# Tuning an antibody Fv against an archaeal ASCH domain

The starting design is an antibody Fv that sits over the N-terminal stretch of its target, an ASCH domain-containing protein from a Candidatus Bathyarchaeota archaeon. Every structure and binding effect here is computed, not measured.

Target: MAGRKILRFKEKFKEDILSGRKTTTIRRYSKLKPGEIVRIEAGGEVIGEAEIRKVVRKEFKNLTVKDALSDGFKSLNDLKRMLQSLYGEIYEDDTLYIIEFKLLNIRRQY

Starting design: VH: QVQLVQSGAEVKKPGSSVKVSCKASGYTFNRDTINWVRQAPGQGLEWMGRIKIGSGITDYNGKFKGRVTITADKSTSTAYMELSSLRSEDTAVYYCARETVKSEDELYWGQGTLVTVSS VL: DIVMTQTPLSLPVTPGEPASISCRSSKSVEDEDGNTLLYWYLQKPGQSPQLLIYQVSNRASGVPDRFSGSGSGTDFTLKISRVEAEDVGVYYCAQDVRPPVTFGGGTKVEIK

Predicted structure:
């Protein structure tokens, strides 16, 4: 009803997000909507705010190389391996949420 | 300053429909969300649903499935809630509540619209 | 649906004294990113509801610091450190982690 949600990332994705190489995140569930403003946290640190641009549902088997590139991976196999590492068992027909975001600002810690 | 002004009180017969409007006075962004919440006399708050103004994406309380339609008109900064097949238990004050993307710590409420359903 | 249970239903208070309201959820109100989507509202007599606390412990704009929220899991508390006459009304907790958004039954705070 109010407040900004946090999207949390591992430290290793921080540079990919800041550089724009990673403009999506793929989650097992999300209720985020296009137009929402969220805080981006990477490695336990808030690094900025982003607008949610698009939320797409796809089955795991239907992920593409383009999905992998937008998520900051160089190949579909790398993306799939990372997802299985993060989420454990994923079946081919499991639904995933591809969440596209656009950084609005970068927050500096002092 | 954003202010939400709702349409006036209504008296309805059972089986009819009501459409309550909620207009923002001031600037409106197409990323805002309008929630609809009702309160029967002497009772608590009950969420009916919401709409994301820009995308038109809606989310409804399943209790009202088939009877509630929430819409928005971006050009007039107005959201609407229509409740059909009215019953006496639908007598309530109906509120709109606006979540603005410009602020994380604010939620704006309309003044409420009394809908009375009586035979 | 996630059921929100508030206690007490009625809370008579003396101005200047503390007050505490409990809210319990039937399921976790924490999302996949660890956001706890638990809210507190106040409805003063004859008024629309107003947001007091968002996401457990954050005060909404203009809310005095005598209001504080706390809790985790399924057990949450709103505290008023020193009740003032203007704090009378009905307090509601709510969750927005899973549709539908659900409210507690309310706690009526009144001067005794």
């Amino acid at each position: 009803m109010a407040g900004r949600k946090i999207l949390r990332f591992k430290e290793k994705f921080k540079e990919d997000i800041l550089s724009g190489r990673k403009t999506t995140t793929i989650r097992r569930y999300s209720k985020l909507k296009p137009g929402e403003i969220v805080r981006i946290e990477a490695g336990g640190e808030v690094i900025g705010e982003a607008e949610i641009r698009k939320v797409v549902r796809k089955e795991f088997k239907n992920l593409t190389v383009k999905d992998a590139l937008s998520d900051g991976f160089k190949s579909l196999n790398d993306l799939k391996r990372m997802l299985q590492s993060l989420y454990g068992e994923i079946y081919e027909d499991d639904t995933l949420y591809i969440i596209e975001f656009k950084l609005l600002n970068i927050r500096r810690q002092y | 300053q954003v202010q939400l002004v709702q349409s006036g009180a209504e008296v309805k017969k059972p089986g009819s429909s009501v459409k309550v409007s909620c207009k923002a006075s001031g600037y409106t962004f197409n990323r805002d969300t309008i929630n609809w919440v009702r309160q029967a006399p002497g009772q608590g708050l009950e969420w009916m649903g919401r709409i994301k103004i820009g995308s038109g994406i809606t989310d409804y309380n399943g209790k009202f499935k088939g009877r509630v339609t929430i819409t928005a008109d971006k050009s007039t900064s107005t959201a609407y809630m229509e409740l059909s097949s009215l019953r006496s238990e639908d007598t309530a004050v109906y509120y709109c509540a606006r979540e603005t993307v410009k602020s994380e710590d604010e939620l704006y409420w309309g003044q409420g619209t009394l809908v009375t359903v009586s035979s | 649906d996630i059921v929100m249970t508030q206690t007490p239903l009625s809370l008579p208070v003396t101005p200047g004294e503390p007050a505490s309201i409990s809210c319990r959820s039937s399921k976790s109100v924490e999302d996949e990113d660890g956001n706890t989507l638990l809210y507190w509202y106040l409805q003063k007599p004859g008024q629309s509801p107003q947001l007091l606390i968002y996401q457990v412990s954050n005060r909404a704009s203009g809310v005095p610091d005598r209001f504080s929220g706390s809790g985790s899991g399924t057990d949450f508390t709103l505290k008023i450190s020193r009740v003032e006459a203007e704090d009378v009304g009905v307090y509601y907790c709510a969750q927005d982690v899973r549709p539908p958004v659900t409210f507690g039954g309310g706690t009526k705070v009144e001067i005794k």

Numbering runs sequentially along each chain. Binder residues are labelled VH or VL, and all others belong to the target.

CDR-L1 follows the target from Lys5 to Arg8, with VL Asp33 forming a salt bridge to Arg27. Both chains surround Met1, while VH Arg31 pairs with Glu51. Each step mutates the best design so far and is compared with it.

## CDR-H3 and the light-chain loops

Step 1. Is VH Glu104→Tyr + VL Asn35→Gly predicted to improve affinity?

Result: No, predicted affinity drops. VH Glu104 in CDR-H3 had a salt bridge to Arg39 and a backbone hydrogen bond with Gly3, while VL Asn35 in CDR-L1 hydrogen-bonded to the Ile6 backbone. The variant has no reliable pose. Losing either polar side chain could be responsible.

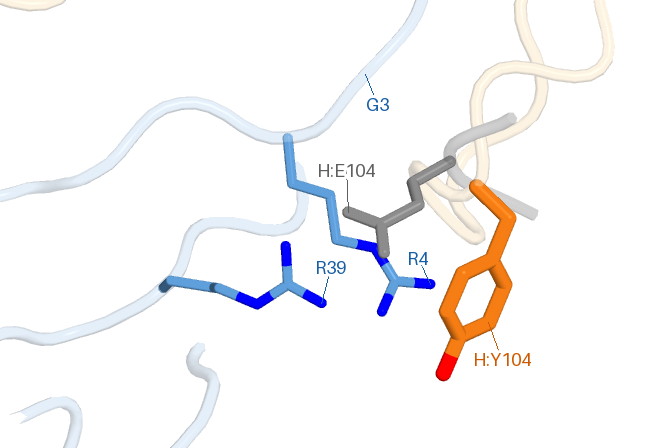
VH Glu104→Tyr is overlaid on the earlier pose near Gly3, Arg4 and Arg39, with the old side chain gray, the new one orange and target residues blue. The close-ups each come from a single predicted structure, whose polar contacts are dashed; a bond that most other predictions lack is treated as absent in the text.

Step 2. True or false: VL Val97→Pro is expected to favor binding.

Result: True, by a wide margin, and the mutation stays. This CDR-L3 position hardly meets the target, grazing Lys31 as valine and Tyr29 as proline. The pose shifts, however: VH Arg50 gains a hydrogen bond to Tyr29 and VH Ile57 settles against Val56 and Arg57, while CDR-H3 gives up contacts with Met1, Gly3 and Arg4. Proline restricts the backbone, so it may act through loop shape.

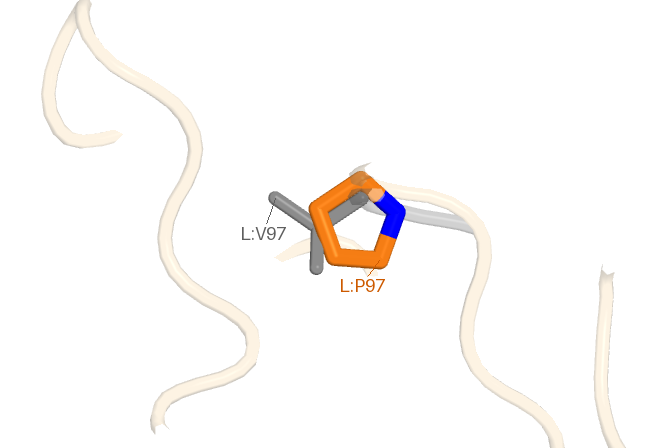
VL Val97→Pro is shown with the old binder overlaid on the new pose and no target residue near enough to draw.

## CDR-H2 and its light-chain partners

Step 3. Is the VH Lys52→Leu + VL Gln55→Met variant predicted to bind less well?

Result: Yes, much less well. VH Lys52 in CDR-H2 skimmed Ser30, Lys31 and Leu32, but the leucine lies against Gly35 and Glu36 in a different pose. In CDR-L2, VL Met55 rests on Gly3 and Arg4 without the glutamine's hydrogen bond to the Gly3 backbone. This step cannot separate the two effects.

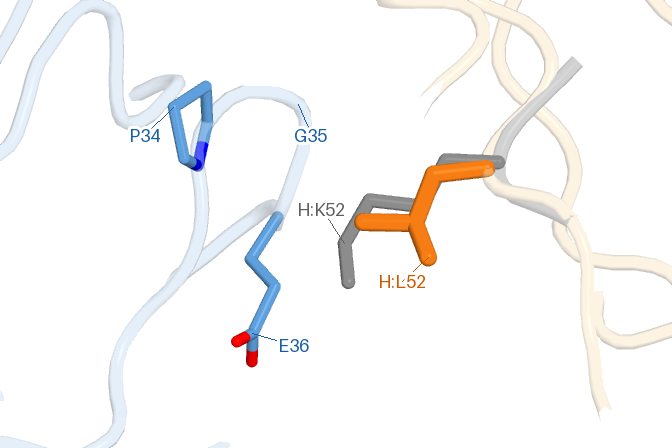
VH Lys52→Leu appears near Pro34, Gly35 and Glu36, with the old binder overlaid on the new pose.

Step 4. How does VL Arg98→Ile rate for predicted binding?

Result: Very harmful, most likely. This CDR-L3 arginine only brushed Tyr29, yet with isoleucine the complex cannot be placed with confidence. So faint a contact does not explain the loss.

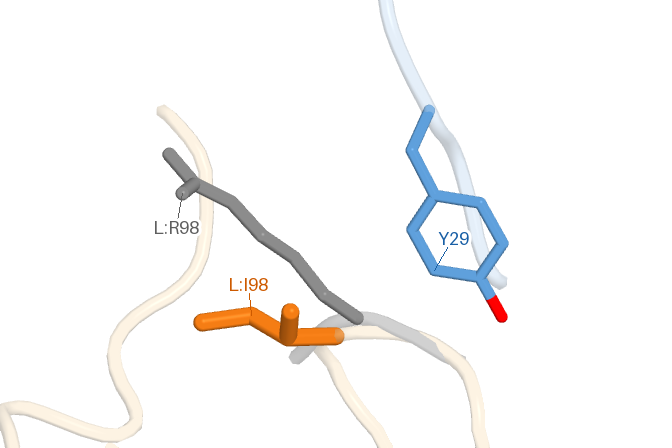
VL Arg98→Ile is overlaid on the earlier pose beside Tyr29.

Step 5. Does VH Lys52→Leu alone improve predicted affinity?

Result: No, predicted affinity falls sharply. The lysine's light touch on Ser30 through Leu32 gives way to no dependable pose. Leucine is therefore damaging in this design even with VL Gln55 intact, for reasons the contacts leave open.

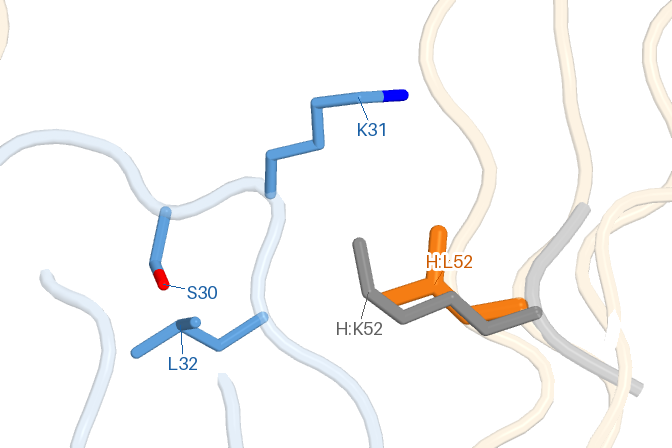
VH Lys52→Leu is overlaid on the earlier pose beside Ser30, Lys31 and Leu32.

Step 6. True or false: VH Lys52→Leu + VH Gly56→Ser should favor binding in the model.

Result: True, strongly, and both mutations carry forward. VH Leu52 now packs against Lys31, and VH Asp59 gains a hydrogen bond to Tyr29, although VH Ile57 leaves Val56. An unfavorable approach of VH Asp105 to Glu36 also disappears.

Neither glycine nor serine at VH 56 makes lasting target contact, yet the serine is all that separates this variant from step 5. It may steady CDR-H2 so that leucine can meet the hydrocarbon stem of Lys31. Serine alone is untested.

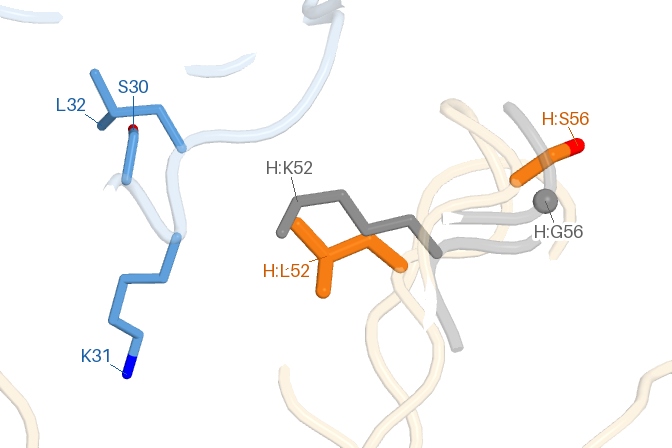
VH Lys52→Leu + VH Gly56→Ser is shown with Ser30, Lys31 and Leu32.

Step 7. Is the VH Gly54→Arg + VL Tyr54→Phe variant expected to bind less well?

Result: Yes, far less well. VH Gly54 in CDR-H2 only grazed Pro34, whereas arginine makes a salt bridge to Glu51 but also nears the positive Arg53. Framework position VL 54 lies against Gly3 with either ring. The VH Leu52 contact with Lys31 and the VH Asp59 bond to Tyr29 both vanish, which may outweigh the new salt bridge. Neither mutation can be blamed individually.

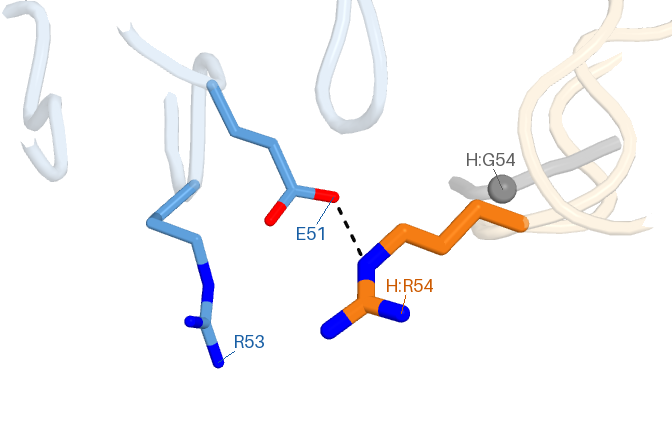
VH Gly54→Arg appears near Glu51 and Arg53, with the old binder overlaid on the new pose.

Step 8. How would you rate the modelled effect of VH Leu52→Tyr on binding?

Result: Most likely very harmful. Leucine sat on Lys31, while tyrosine lies against Lys33, Gly35 and Glu36 in a changed pose. The ring may be too bulky for the leucine's place, and touching more residues does not compensate.

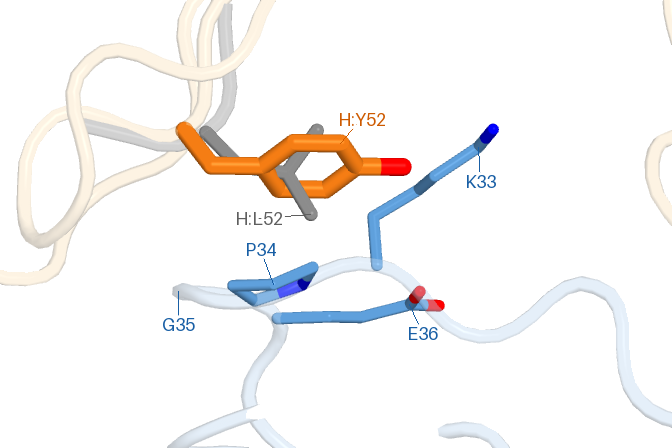
VH Leu52→Tyr appears near Lys33, Pro34, Gly35 and Glu36, with the old binder overlaid on the new pose.

Step 9. Can VH Arg50→Tyr raise predicted affinity?

Result: No, predicted affinity drops steeply. This CDR-H2 arginine hydrogen-bonded to Tyr29 while sitting close to the like-charged Lys31. Tyrosine removes that charge but yields no trustworthy pose. Arginine's reach and hydrogen bonding may matter more than the repulsion.

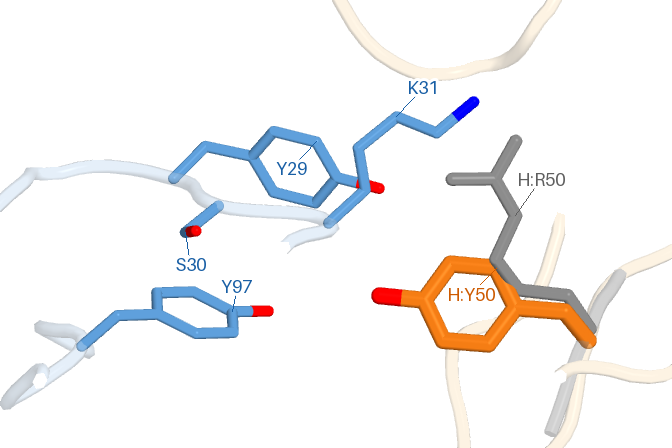
VH Arg50→Tyr is overlaid on the earlier pose among Tyr29, Ser30, Lys31 and Tyr97.

Step 10. True or false: VH Ser55→Tyr is predicted to favor binding.

Result: True, and it joins the best design so far. The small CDR-H2 serine scarcely reached Pro34 and Val55. Tyrosine spreads across Lys33, Pro34, Lys54 and Val55, where a loop lies beside a strand. Proline, valine and lysine stems offer nonpolar surface that plausibly suits a broad ring.

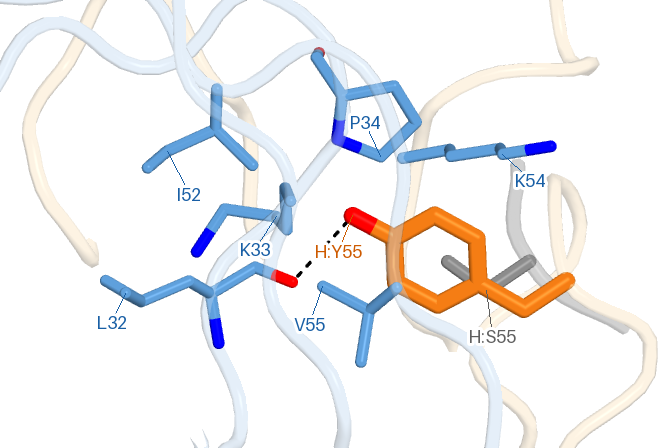
VH Ser55→Tyr is shown with Leu32, Lys33, Pro34, Ile52, Lys54 and Val55.

Step 11. Does the model have the VH Tyr55→Thr + VH Glu104→Asp variant binding less well?

Result: Yes, by a lot. VH Tyr55 covered the patch around Pro34, while VH Glu104 by now only skimmed Gly3. With both shortened, no convincing pose emerges. The missing ring is the likelier cause, though this step alone cannot establish that.

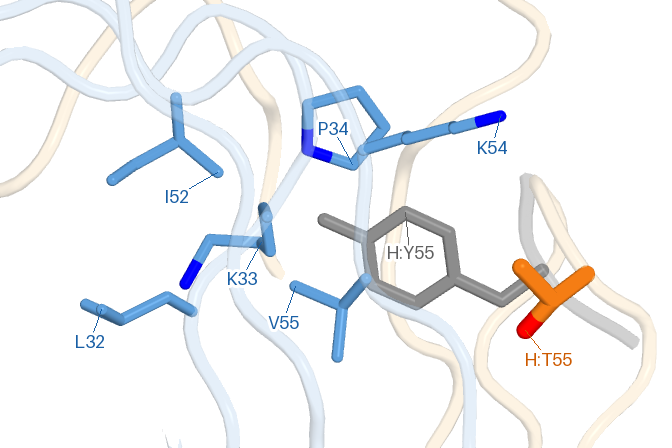
VH Tyr55→Thr is overlaid on the earlier pose near Lys33, Pro34, Lys54 and Val55.

## CDR-L1 and the flank of CDR-H2

Step 12. How does VL Glu32→Asn rate for expected binding?

Result: Very harmful, in all likelihood. This CDR-L1 glutamate nestled against Arg27, Arg28 and Tyr87, hydrogen-bonding to Tyr87 and to the backbone of Arg28 and Tyr29. Asparagine merely grazes Arg8, and heavy-chain packing on Lys31 and Lys33 is lost too. The site appears to need a carboxylate with enough reach to accept those bonds.

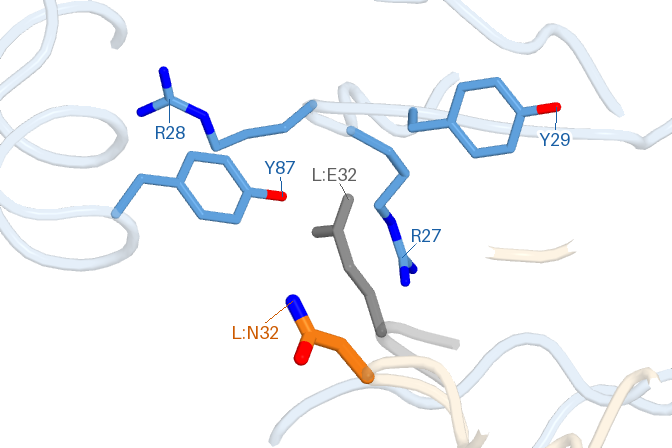
VL Glu32→Asn is shown with Arg27, Arg28, Tyr29 and Tyr87.

Step 13. Would VH Ile57→Leu + VL Glu32→Tyr improve computed affinity?

Result: No, computed affinity is much lower. VH Ile57 leaned on Arg57 and VL Glu32 held its hydrogen-bond network, but the variant has no reliable placement. Losing the carboxylate again fits step 12, though the leucine may contribute.

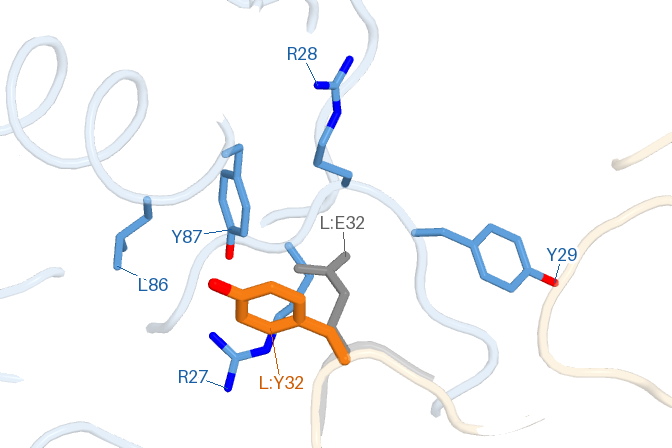
VL Glu32→Tyr is shown with Arg27, Arg28, Tyr29, Leu86 and Tyr87.

## Beside the target's N-terminus

Step 14. True or false: VL Asn58→Leu is expected to favor binding.

Result: False; it is predicted to disfavor binding strongly. The CDR-L2 asparagine brushed Ala2 and Gly3, and leucine brushes only Gly3. Farther away, VH Arg50 and VH Leu52 stop packing on Lys31, and VH Arg31 leaves Pro34. New contacts, including a VH Glu99 salt bridge to Lys31, apparently fail to compensate. The local change does not explain this rearrangement.

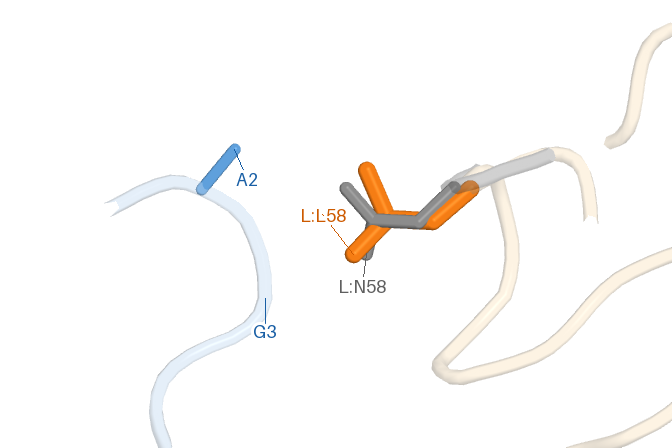
VL Asn58→Leu is shown with Ala2 and Gly3.

Step 15. Is the VH Glu104→Asp variant predicted to bind less well?

Result: No, about as well, and the glutamate stays. Either acid makes only glancing contact with Gly3. This points to VH Tyr55→Thr as the source of the loss in step 11.

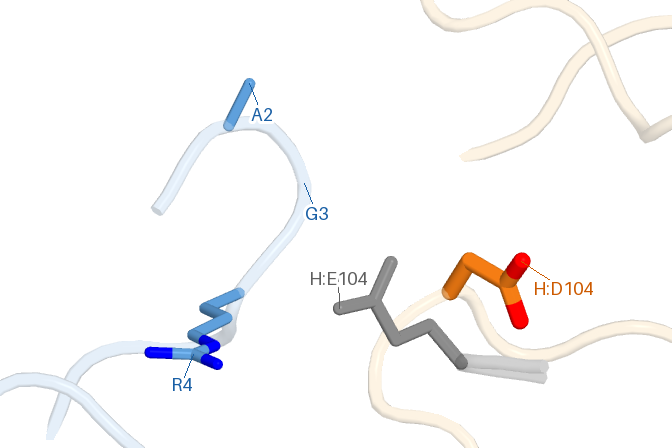
VH Glu104→Asp is shown with Ala2, Gly3 and Arg4.

## What this target wants

The best design overall comes from step 10 and carries VL Val97→Pro + VH Lys52→Leu + VH Gly56→Ser + VH Ser55→Tyr. It is predicted to bind far better than the start, with a confidently modelled interface.

Final design: VH: QVQLVQSGAEVKKPGSSVKVSCKASGYTFNRDTINWVRQAPGQGLEWMGRILIGYSITDYNGKFKGRVTITADKSTSTAYMELSSLRSEDTAVYYCARETVKSEDELYWGQGTLVTVSS VL: DIVMTQTPLSLPVTPGEPASISCRSSKSVEDEDGNTLLYWYLQKPGQSPQLLIYQVSNRASGVPDRFSGSGSGTDFTLKISRVEAEDVGVYYCAQDPRPPVTFGGGTKVEIK

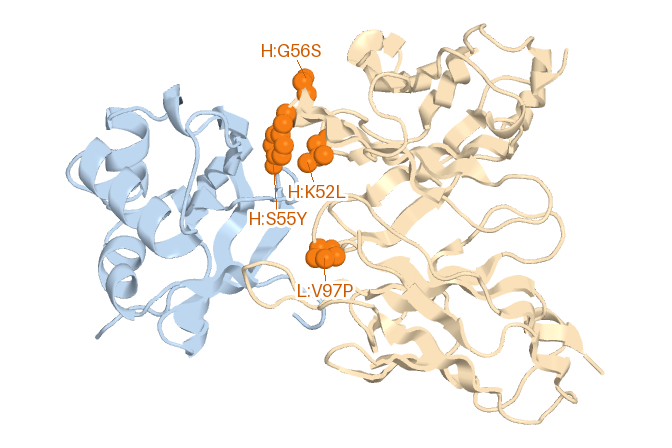
The whole final complex shows the target in pale blue, the binder in pale orange and side chains that differ from the start as orange spheres.

The predictions favor acidic side chains facing this basic surface, notably glutamate at VL 32 beside Arg27, Arg28 and Tyr87. In the final model, VL Asp33 pairs with Arg27, VL Asp96 with Lys31, VH Asp59 with Arg57, and VH Glu99 and VH Asp105 with Lys33, though these are not tested by mutation.

In CDR-H2, they favor arginine at VH 50 for Tyr29, an aromatic ring at VH 55 over Pro34 and Val55, and leucine at VH 52 against Lys31, provided VH 56 is serine. Proline at VL 97 seems to help indirectly, and VH 104 accepts either acid.

They argue against tyrosine at VH 50 or VH 52, shrinking VH Tyr55, removing the VL Glu32 carboxylate, and swapping VL Arg98 or VL Asn58 for hydrophobic residues, however lightly those two touch the target.